The target was a winged helix-turn-helix domain-containing protein from Nonomuraea ferruginea.

Target sequence: MIDYSSGVPVYRQVAAAIRDDITAGRYRPGAWLPSESQLSQMYEVGRDTVREALAHLRAEGRITTVRKRGSMVATEPTREPHHVPGGARVITRMPTPDERRDPAFRS

Starting nanobody, numbered sequentially along the chain: DVQLQESGGGSVQAGGSLTLSCTASGLTSRNYITGWYRQAPGKERELIATIIWDGYTRYKDSVQGRFIITRDNTGDNTKSTVTLQMNRLKPEDTAVYYCNTMDLEYGEDTWGQGTRVTVSS

Co-folded model of the target and the binder:
Amino acid sequence: MIDYSSGVPVYRQVAAAIRDDITAGRYRPGAWLPSESQLSQMYEVGRDTVREALAHLRAEGRITTVRKRGSMVATEPTREPHHVPGGARVITRMPTPDERRDPAFRS
Amino acid sequence: DVQLQESGGGSVQAGGSLTLSCTASGLTSRNYITGWYRQAPGKERELIATIIWDGYTRYKDSVQGRFIITRDNTGDNTKSTVTLQMNRLKPEDTAVYYCNTMDLEYGEDTWGQGTRVTVSS
Repeated sequence: MIDYSSGVPVYRQVAAAIRDDITAGRYRPGAWLPSESQLSQMYEVGRDTVREALAHLRAEGRITTVRKRGSMVATEPTREPHHVPGGARVITRMPTPDERRDPAFRS
Repeated sequence: DVQLQESGGGSVQAGGSLTLSCTASGLTSRNYITGWYRQAPGKERELIATIIWDGYTRYKDSVQGRFIITRDNTGDNTKSTVTLQMNRLKPEDTAVYYCNTMDLEYGEDTWGQGTRVTVSS
């Protein structure tokens, strides 16, 4: 839901809403997102706002651009979360055998 | 080979209700969004409601609170029926209504033929 009174830029709210759909599995890894026109209609925002939101998600590594096709959800986090000094989201995956020997990984 | 069959259009007085149905068959994945669009004479086709495969819904502000999109998932995974219950209809709701299925796995859209809704004052 877009909150015009929140002080958060609209494109950031659109990016967050799309990110939430990706995280919830509604847009699956390797799947296409709706087009810019469809997203503009879905969120009732201008095309430029959608483009800014998609650029933000692209910079986060959440989506990639496929020329002449649109935007696709990344199939595997191509950026493993490196150390996260605070505030950043951590992506959890099954550790490899070598990682399981690291005292920082338990389970 | 996704196929969409729409029904439920017609004429109604302002304040009335109609229910549109869209039956999709030939679905090959669960990864899709069903949307209802409408196109009034001389206007561009506009998206008014969506339902994602997991049941999440979104509405255009102009229909929020009046229109309800639902999906019946009874039956096999190759079929789906989506309905749009339209309440408190207004003359400005007069349009041809189209069902669309956005297949997110293959990046393809399928469109219905359209069903006409006329709301007279």

Every structure and binding outcome here was predicted by computation, and none was measured.

D54E lengthened a CDR2 aspartate that formed a salt bridge with the target's R26. Predicted binding was steady, and the starting design remained the running best. The glutamate made no lasting contact with the target, which suggested that this salt bridge was dispensable.

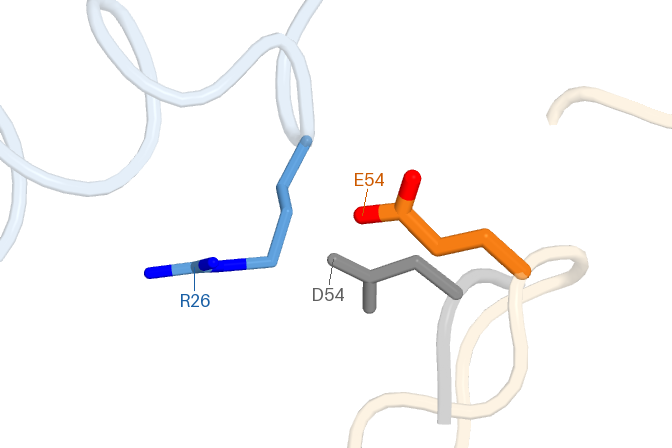
D54E beside target R26, with the old side chain in gray, the new one in orange and the target in blue. Each close-up shows one of several predicted models, with close polar atoms joined by dashes; the discussion ignores those that don't recur across predictions.

L104I changed a CDR3 leucine that rested against the target's Y27 and shared a backbone hydrogen bond with its W32. Modelled affinity fell sharply relative to the running best. No reliable binding pose emerged, so contacts could not explain the loss, though branching nearer the backbone may have been hard to accommodate.

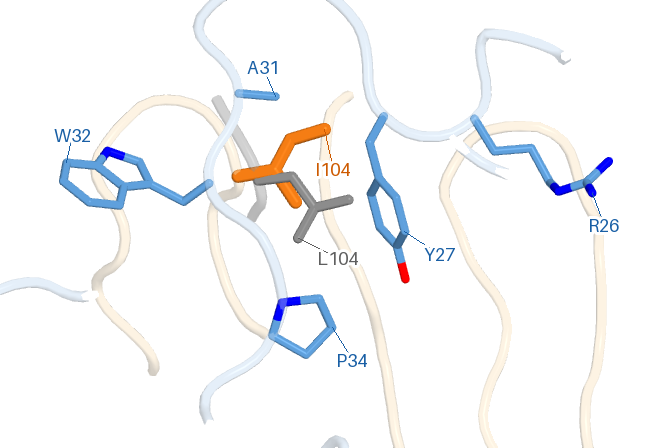
L104I with target Y27, A31, W32 and P34.

I52F put an aromatic ring in place of a CDR2 isoleucine that leaned on the target's R26. When it was introduced, predicted binding improved, and the variant became the running best. The phenylalanine kept that contact and also reached target Y27 and M42, probably covering more nonpolar surface.

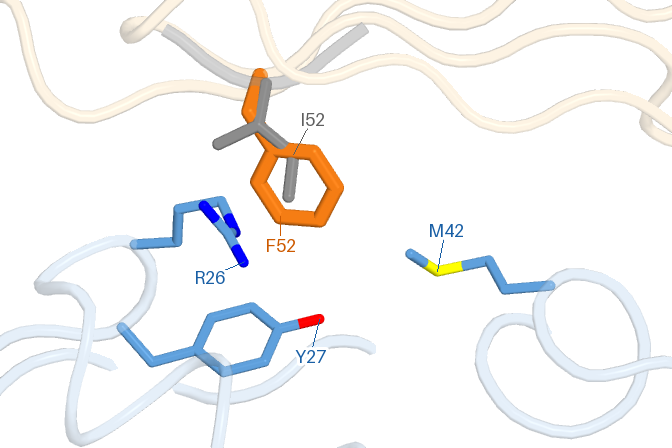
I52F among target R26, Y27 and M42.

T50E replaced a CDR2 threonine that only grazed the target's M42. After this substitution, the binder was expected to bind more loosely. The glutamate lay against M42, perhaps an unfavorable setting for a charge. Nearby contacts also rearranged: binder F52 left M42, and binder D54 lost its salt bridge to target R26.

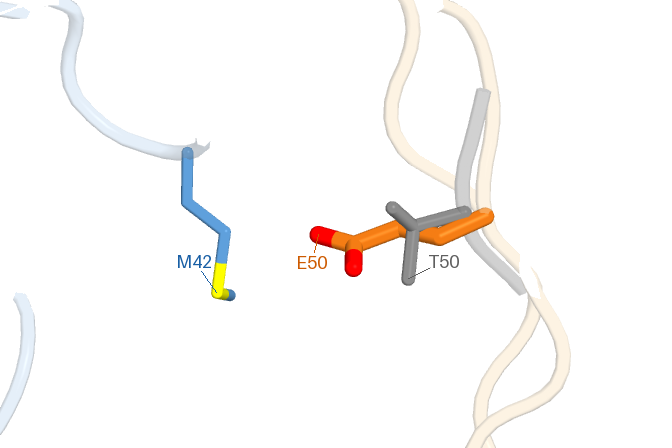
T50E next to target M42.

N31G+Y56W altered a CDR1 asparagine touching the target's R28 and a CDR2 tyrosine lying against its R26. For this pair, computed binding was about the same, and neither was kept. Glycine gave up the R28 contact, while tryptophan stayed on R26. Either both changes mattered little or their effects cancelled.

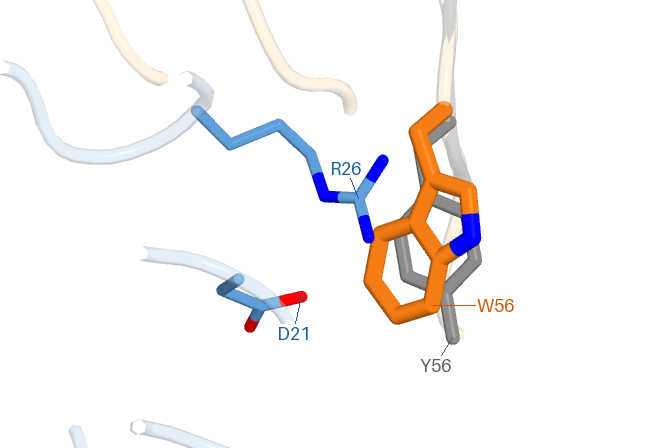
Y56W with target D21 and R26.

Y56T exchanged that same tyrosine on target R26 for a small polar residue. Predicted affinity rose, and the substitution joined I52F in the running best. Threonine stayed against R26 and added a hydrogen bond to it, a plausible source of the gain. Among other shifts, binder R58 formed a salt bridge with target D21, while binder F52 slipped off target M42.

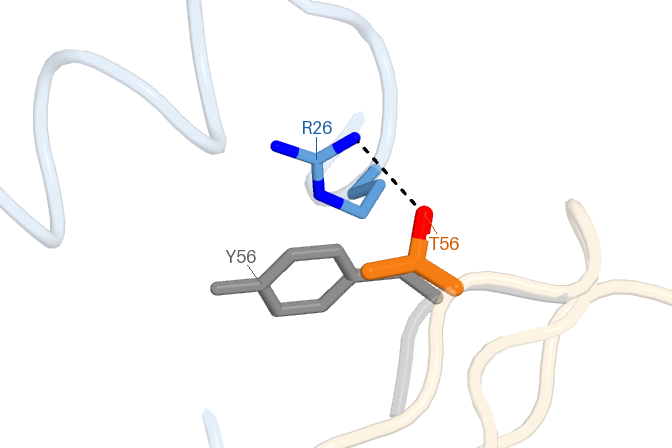
Y56T beside target R26.

G107A added a methyl group to a CDR3 glycine that brushed the target's W32 and R69. With it in place, modelled binding held steady, so the glycine stayed. Alanine settled against W32, but the added contact was apparently too small to matter.

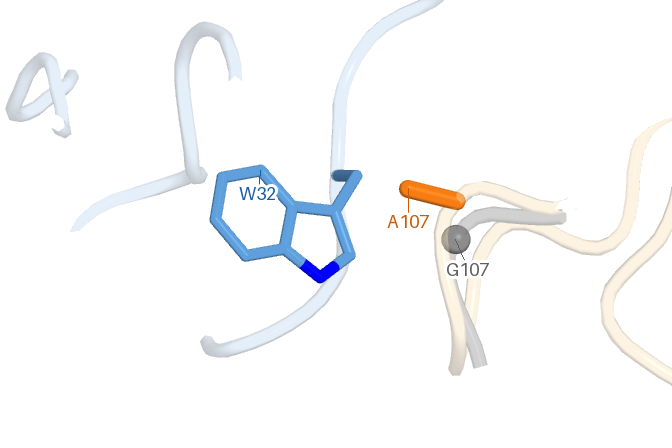
G107A near target W32, with the old binder overlaid on the new pose.

R58G+G107R removed a CDR2 arginine that paired with the target's D21 near the like-charged R26, and placed an arginine at the lightly engaged binder position 107. The binder was predicted to bind as before, and the pair was set aside. G58 lost touch with the target, whereas R107 met target W32 and S35 and hydrogen-bonded to the backbone of R69. Gains in one loop may have offset losses in the other.

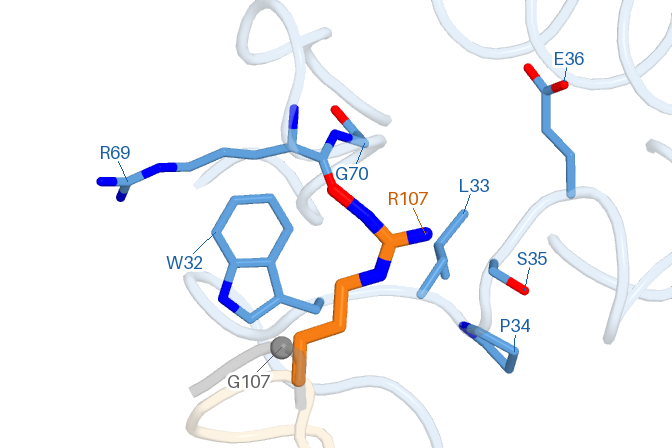
G107R with target W32, S35, R69 and their neighbors.

L104Y put a large ring where the binder's leucine met the target's Y27 and W32. Predicted binding was much lower. Tyrosine preserved both the Y27 contact and the backbone bond to W32, and it reached target A31, so its own contacts offered little explanation. Binder M102 did lose touch with target Q38, hinting that the loop sat differently.

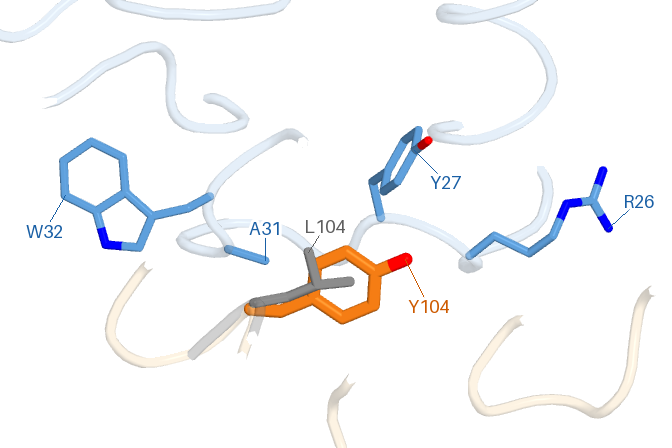
L104Y with target Y27, A31 and W32, the old binder overlaid on the new pose.

L104F+Y106R changed the same leucine along with a CDR3 tyrosine whose backbone hydrogen-bonded to the target's R69. For this variant, computed affinity fell. F104 kept the backbone bond to target W32 but traded Y27 for A31, and R106 only skimmed W32 and R69. Either substitution could have been responsible, although the earlier results cast suspicion on position 104.

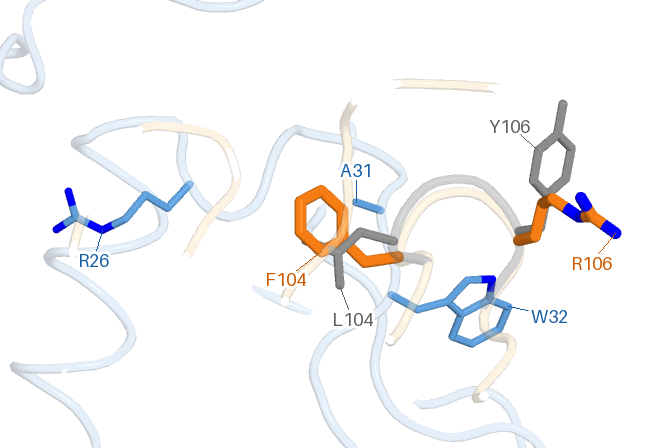
L104F+Y106R near target A31 and W32, with the old binder overlaid on the new pose.

Y106N changed only the tyrosine with the backbone bond to target R69. When it was introduced, predicted binding held steady, and the running best was unchanged. Asparagine lost that bond and made just glancing contact with target W32 and R69, so neither the ring nor the bond seemed essential.

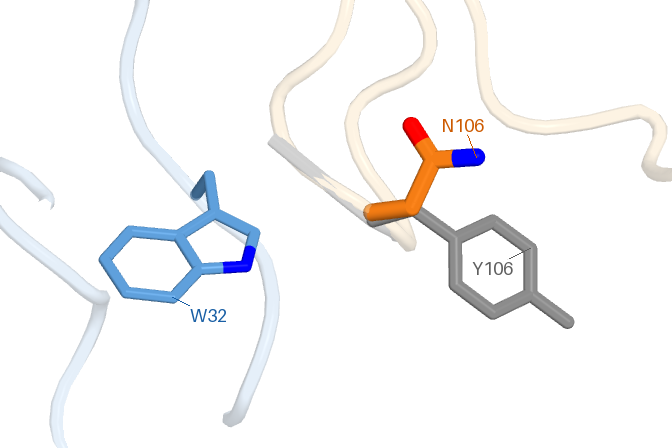
Y106N beside target W32.

R58K swapped one positive side chain for another at the binder's salt bridge to target D21. The binder was expected to bind much as before, and arginine was retained. Lysine kept the bridge and also touched target M42, suggesting that either basic residue could serve here.

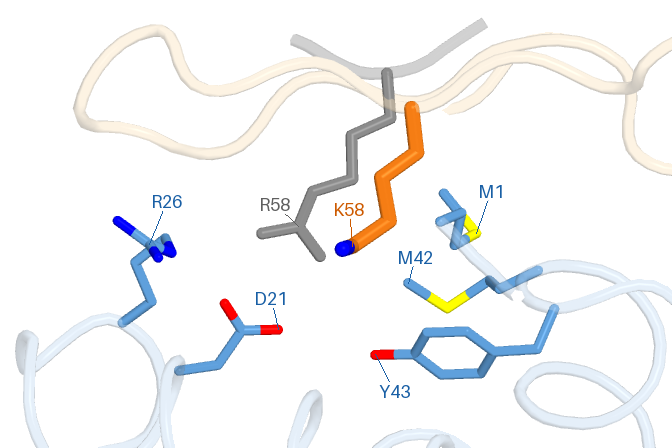
R58K among target D21, R26, M42 and Y43.

R30D+W53H reversed the charge of a CDR1 arginine with no stable target contact, and replaced a CDR2 tryptophan that lay on the target's R28 and hydrogen-bonded to its R26 backbone. Predicted binding was higher, and both substitutions entered the running best. D30 formed a salt bridge with R28, while H53 hydrogen-bonded to R28 and the backbone of target G25. Binder F52 regained target M42, and binder L104 moved from target Y27 to P34. Better polar partners for R28 probably helped, but neither substitution could be credited alone.

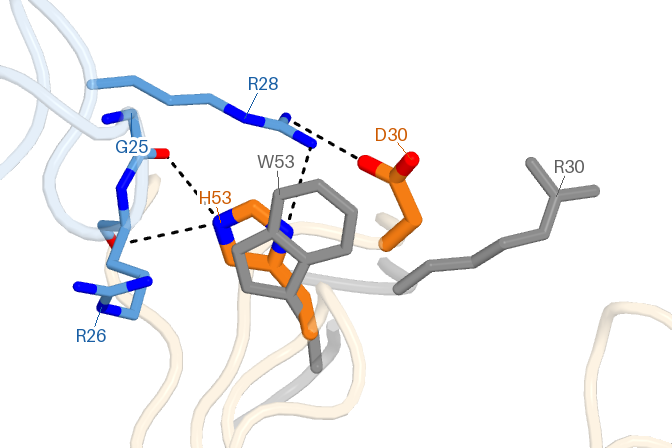
R30D+W53H with target G25, R26 and R28.

D30Y+R58N replaced the binder residues that formed salt bridges with the target's R28 and D21, respectively. Modelled affinity fell relative to the running best. Neither new side chain held a stable contact, and binder H53 lost its bond to target G25. The missing charge pairs were a likely cause, though their shares could not be separated.

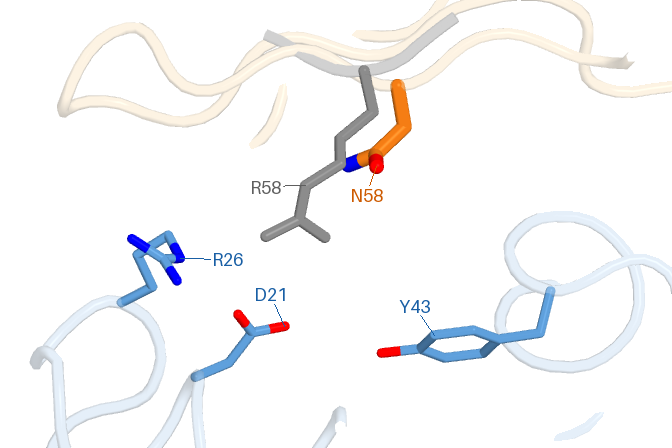
R58N near target D21, R26 and Y43.

L104W+E105H enlarged the leucine, now against the target's P34 and still backbone-bonded to W32, and changed a neighboring glutamate that grazed W32. With both introduced, predicted binding declined steeply. The binder shifted its pose, and W104 touched target A31 without the backbone bond, while H105 stayed marginal. Tryptophan may have fitted the leucine's site poorly, but it was not tested alone.

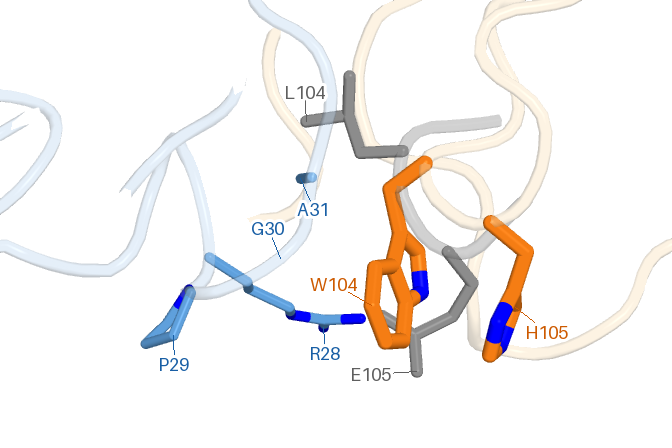
L104W+E105H with target R28, P29, G30 and A31, the old binder overlaid on the new pose.

F52V+N100Y shrank the phenylalanine spanning the target's R26, Y27 and M42, and enlarged a CDR3 asparagine at the edge of its Q38. The resulting binder was expected to bind more loosely. Y100 lay against Q38 and hydrogen-bonded to it, but V52 reached only R26. Given the earlier gain from I52F, losing the ring plausibly outweighed anything the tyrosine added.

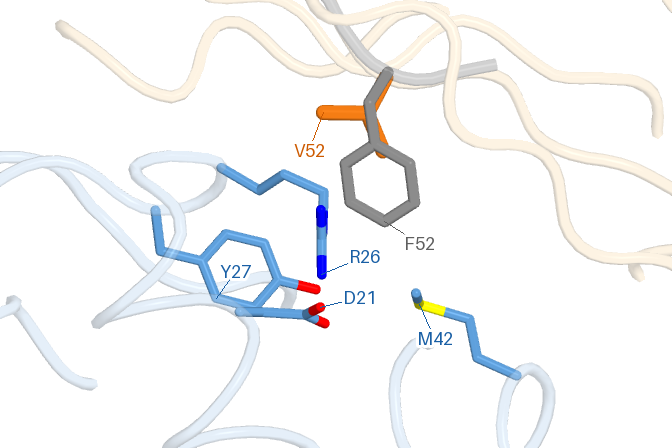
F52V with target R26, Y27 and M42.

H53W+L104V restored tryptophan where histidine bonded to the target's G25 and R28, and shortened the leucine beside its W32 and P34. For this pair, computed binding was far lower. W53 kept the G25 bond but touched R28 without bonding to it. V104 kept the backbone bond to W32 but traded P34 for target A31. Valine branches near the backbone as isoleucine does and may have fitted poorly for that reason, though the change at 53 could also have contributed.

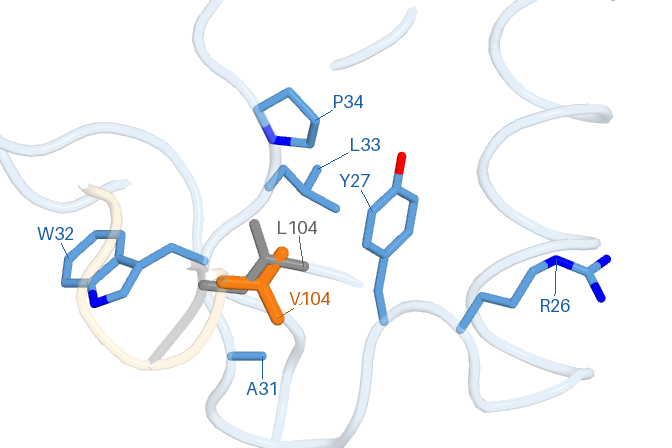
L104V among target Y27, A31, W32 and P34.

R58E reversed the charge of the binder arginine that paired with the target's D21 and sat close to its R26. Predicted affinity fell. Glutamate formed a salt bridge with R26, but the D21 bridge disappeared, and binder D54 and T56 no longer rested against R26. The new pairing seemed to come at the expense of existing ones.

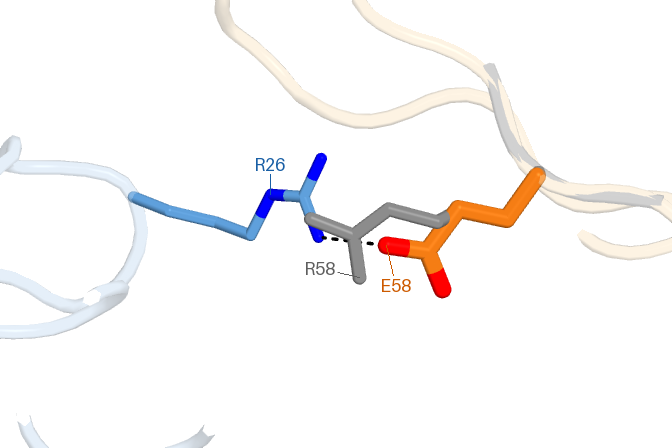
R58E beside target R26, with the old binder overlaid on the new pose.

D30S+D54R replaced the aspartates paired with the target's R28 and R26. When they were introduced into the running best, modelled binding declined. S30 scarcely reached R28, and R54 hydrogen-bonded to the backbone of target A24 instead of engaging R26. Since D54E had shed the R26 bridge without apparent cost, the likelier causes were the lost R28 bridge or the added positive charge near the target's arginines.

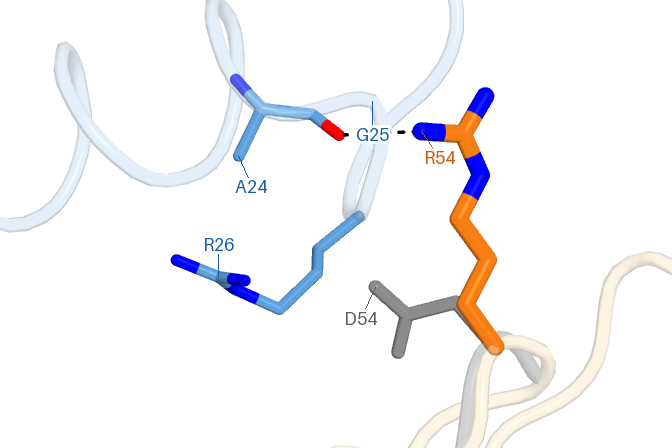
D54R with target A24, G25 and R26.

The best design overall carried R30D+I52F+W53H+Y56T. It was predicted to bind far better than the starting nanobody, with a confidently modelled interface.

Final sequence: DVQLQESGGGSVQAGGSLTLSCTASGLTSDNYITGWYRQAPGKERELIATIFHDGTTRYKDSVQGRFIITRDNTGDNTKSTVTLQMNRLKPEDTAVYYCNTMDLEYGEDTWGQGTRVTVSS

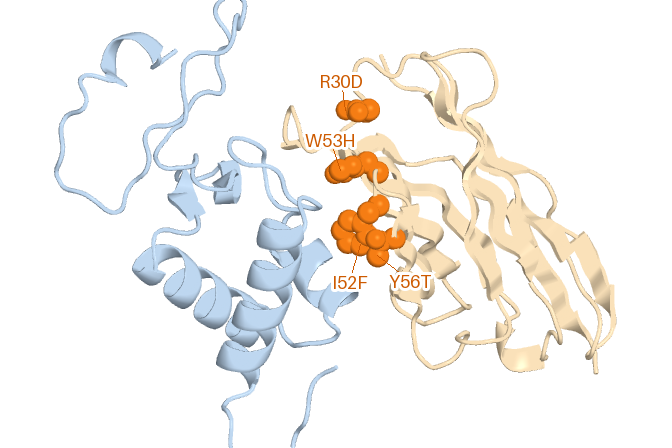
The final complex, with the target in pale blue, the binder in pale orange and the R30D+I52F+W53H+Y56T side chains as orange spheres.

The predictions favored a binder that met the target's R26 and R28 with compact acidic or hydrogen-bonding side chains: threonine at 56, and aspartate at 30 together with histidine at 53. They also favored phenylalanine at 52, reaching across to target Y27 and M42, and accepted either arginine or lysine at 58 opposite target D21. Binder L47, M102 and D109, which were never varied, supplied further contacts around target P34, Q38, Q41 and M42. Positions 106 and 107 tolerated some change without a predicted gain.

The changes to avoid were glutamate at binder position 50 or 58 and, on the evidence of paired substitutions only, a small residue at 52, loss of the acid at 30 or arginine at 54. Above all, the predictions favored leucine at 104, with its backbone bonded to target W32. Every variant that replaced it had lower predicted affinity, even when the replacement was as similar as isoleucine.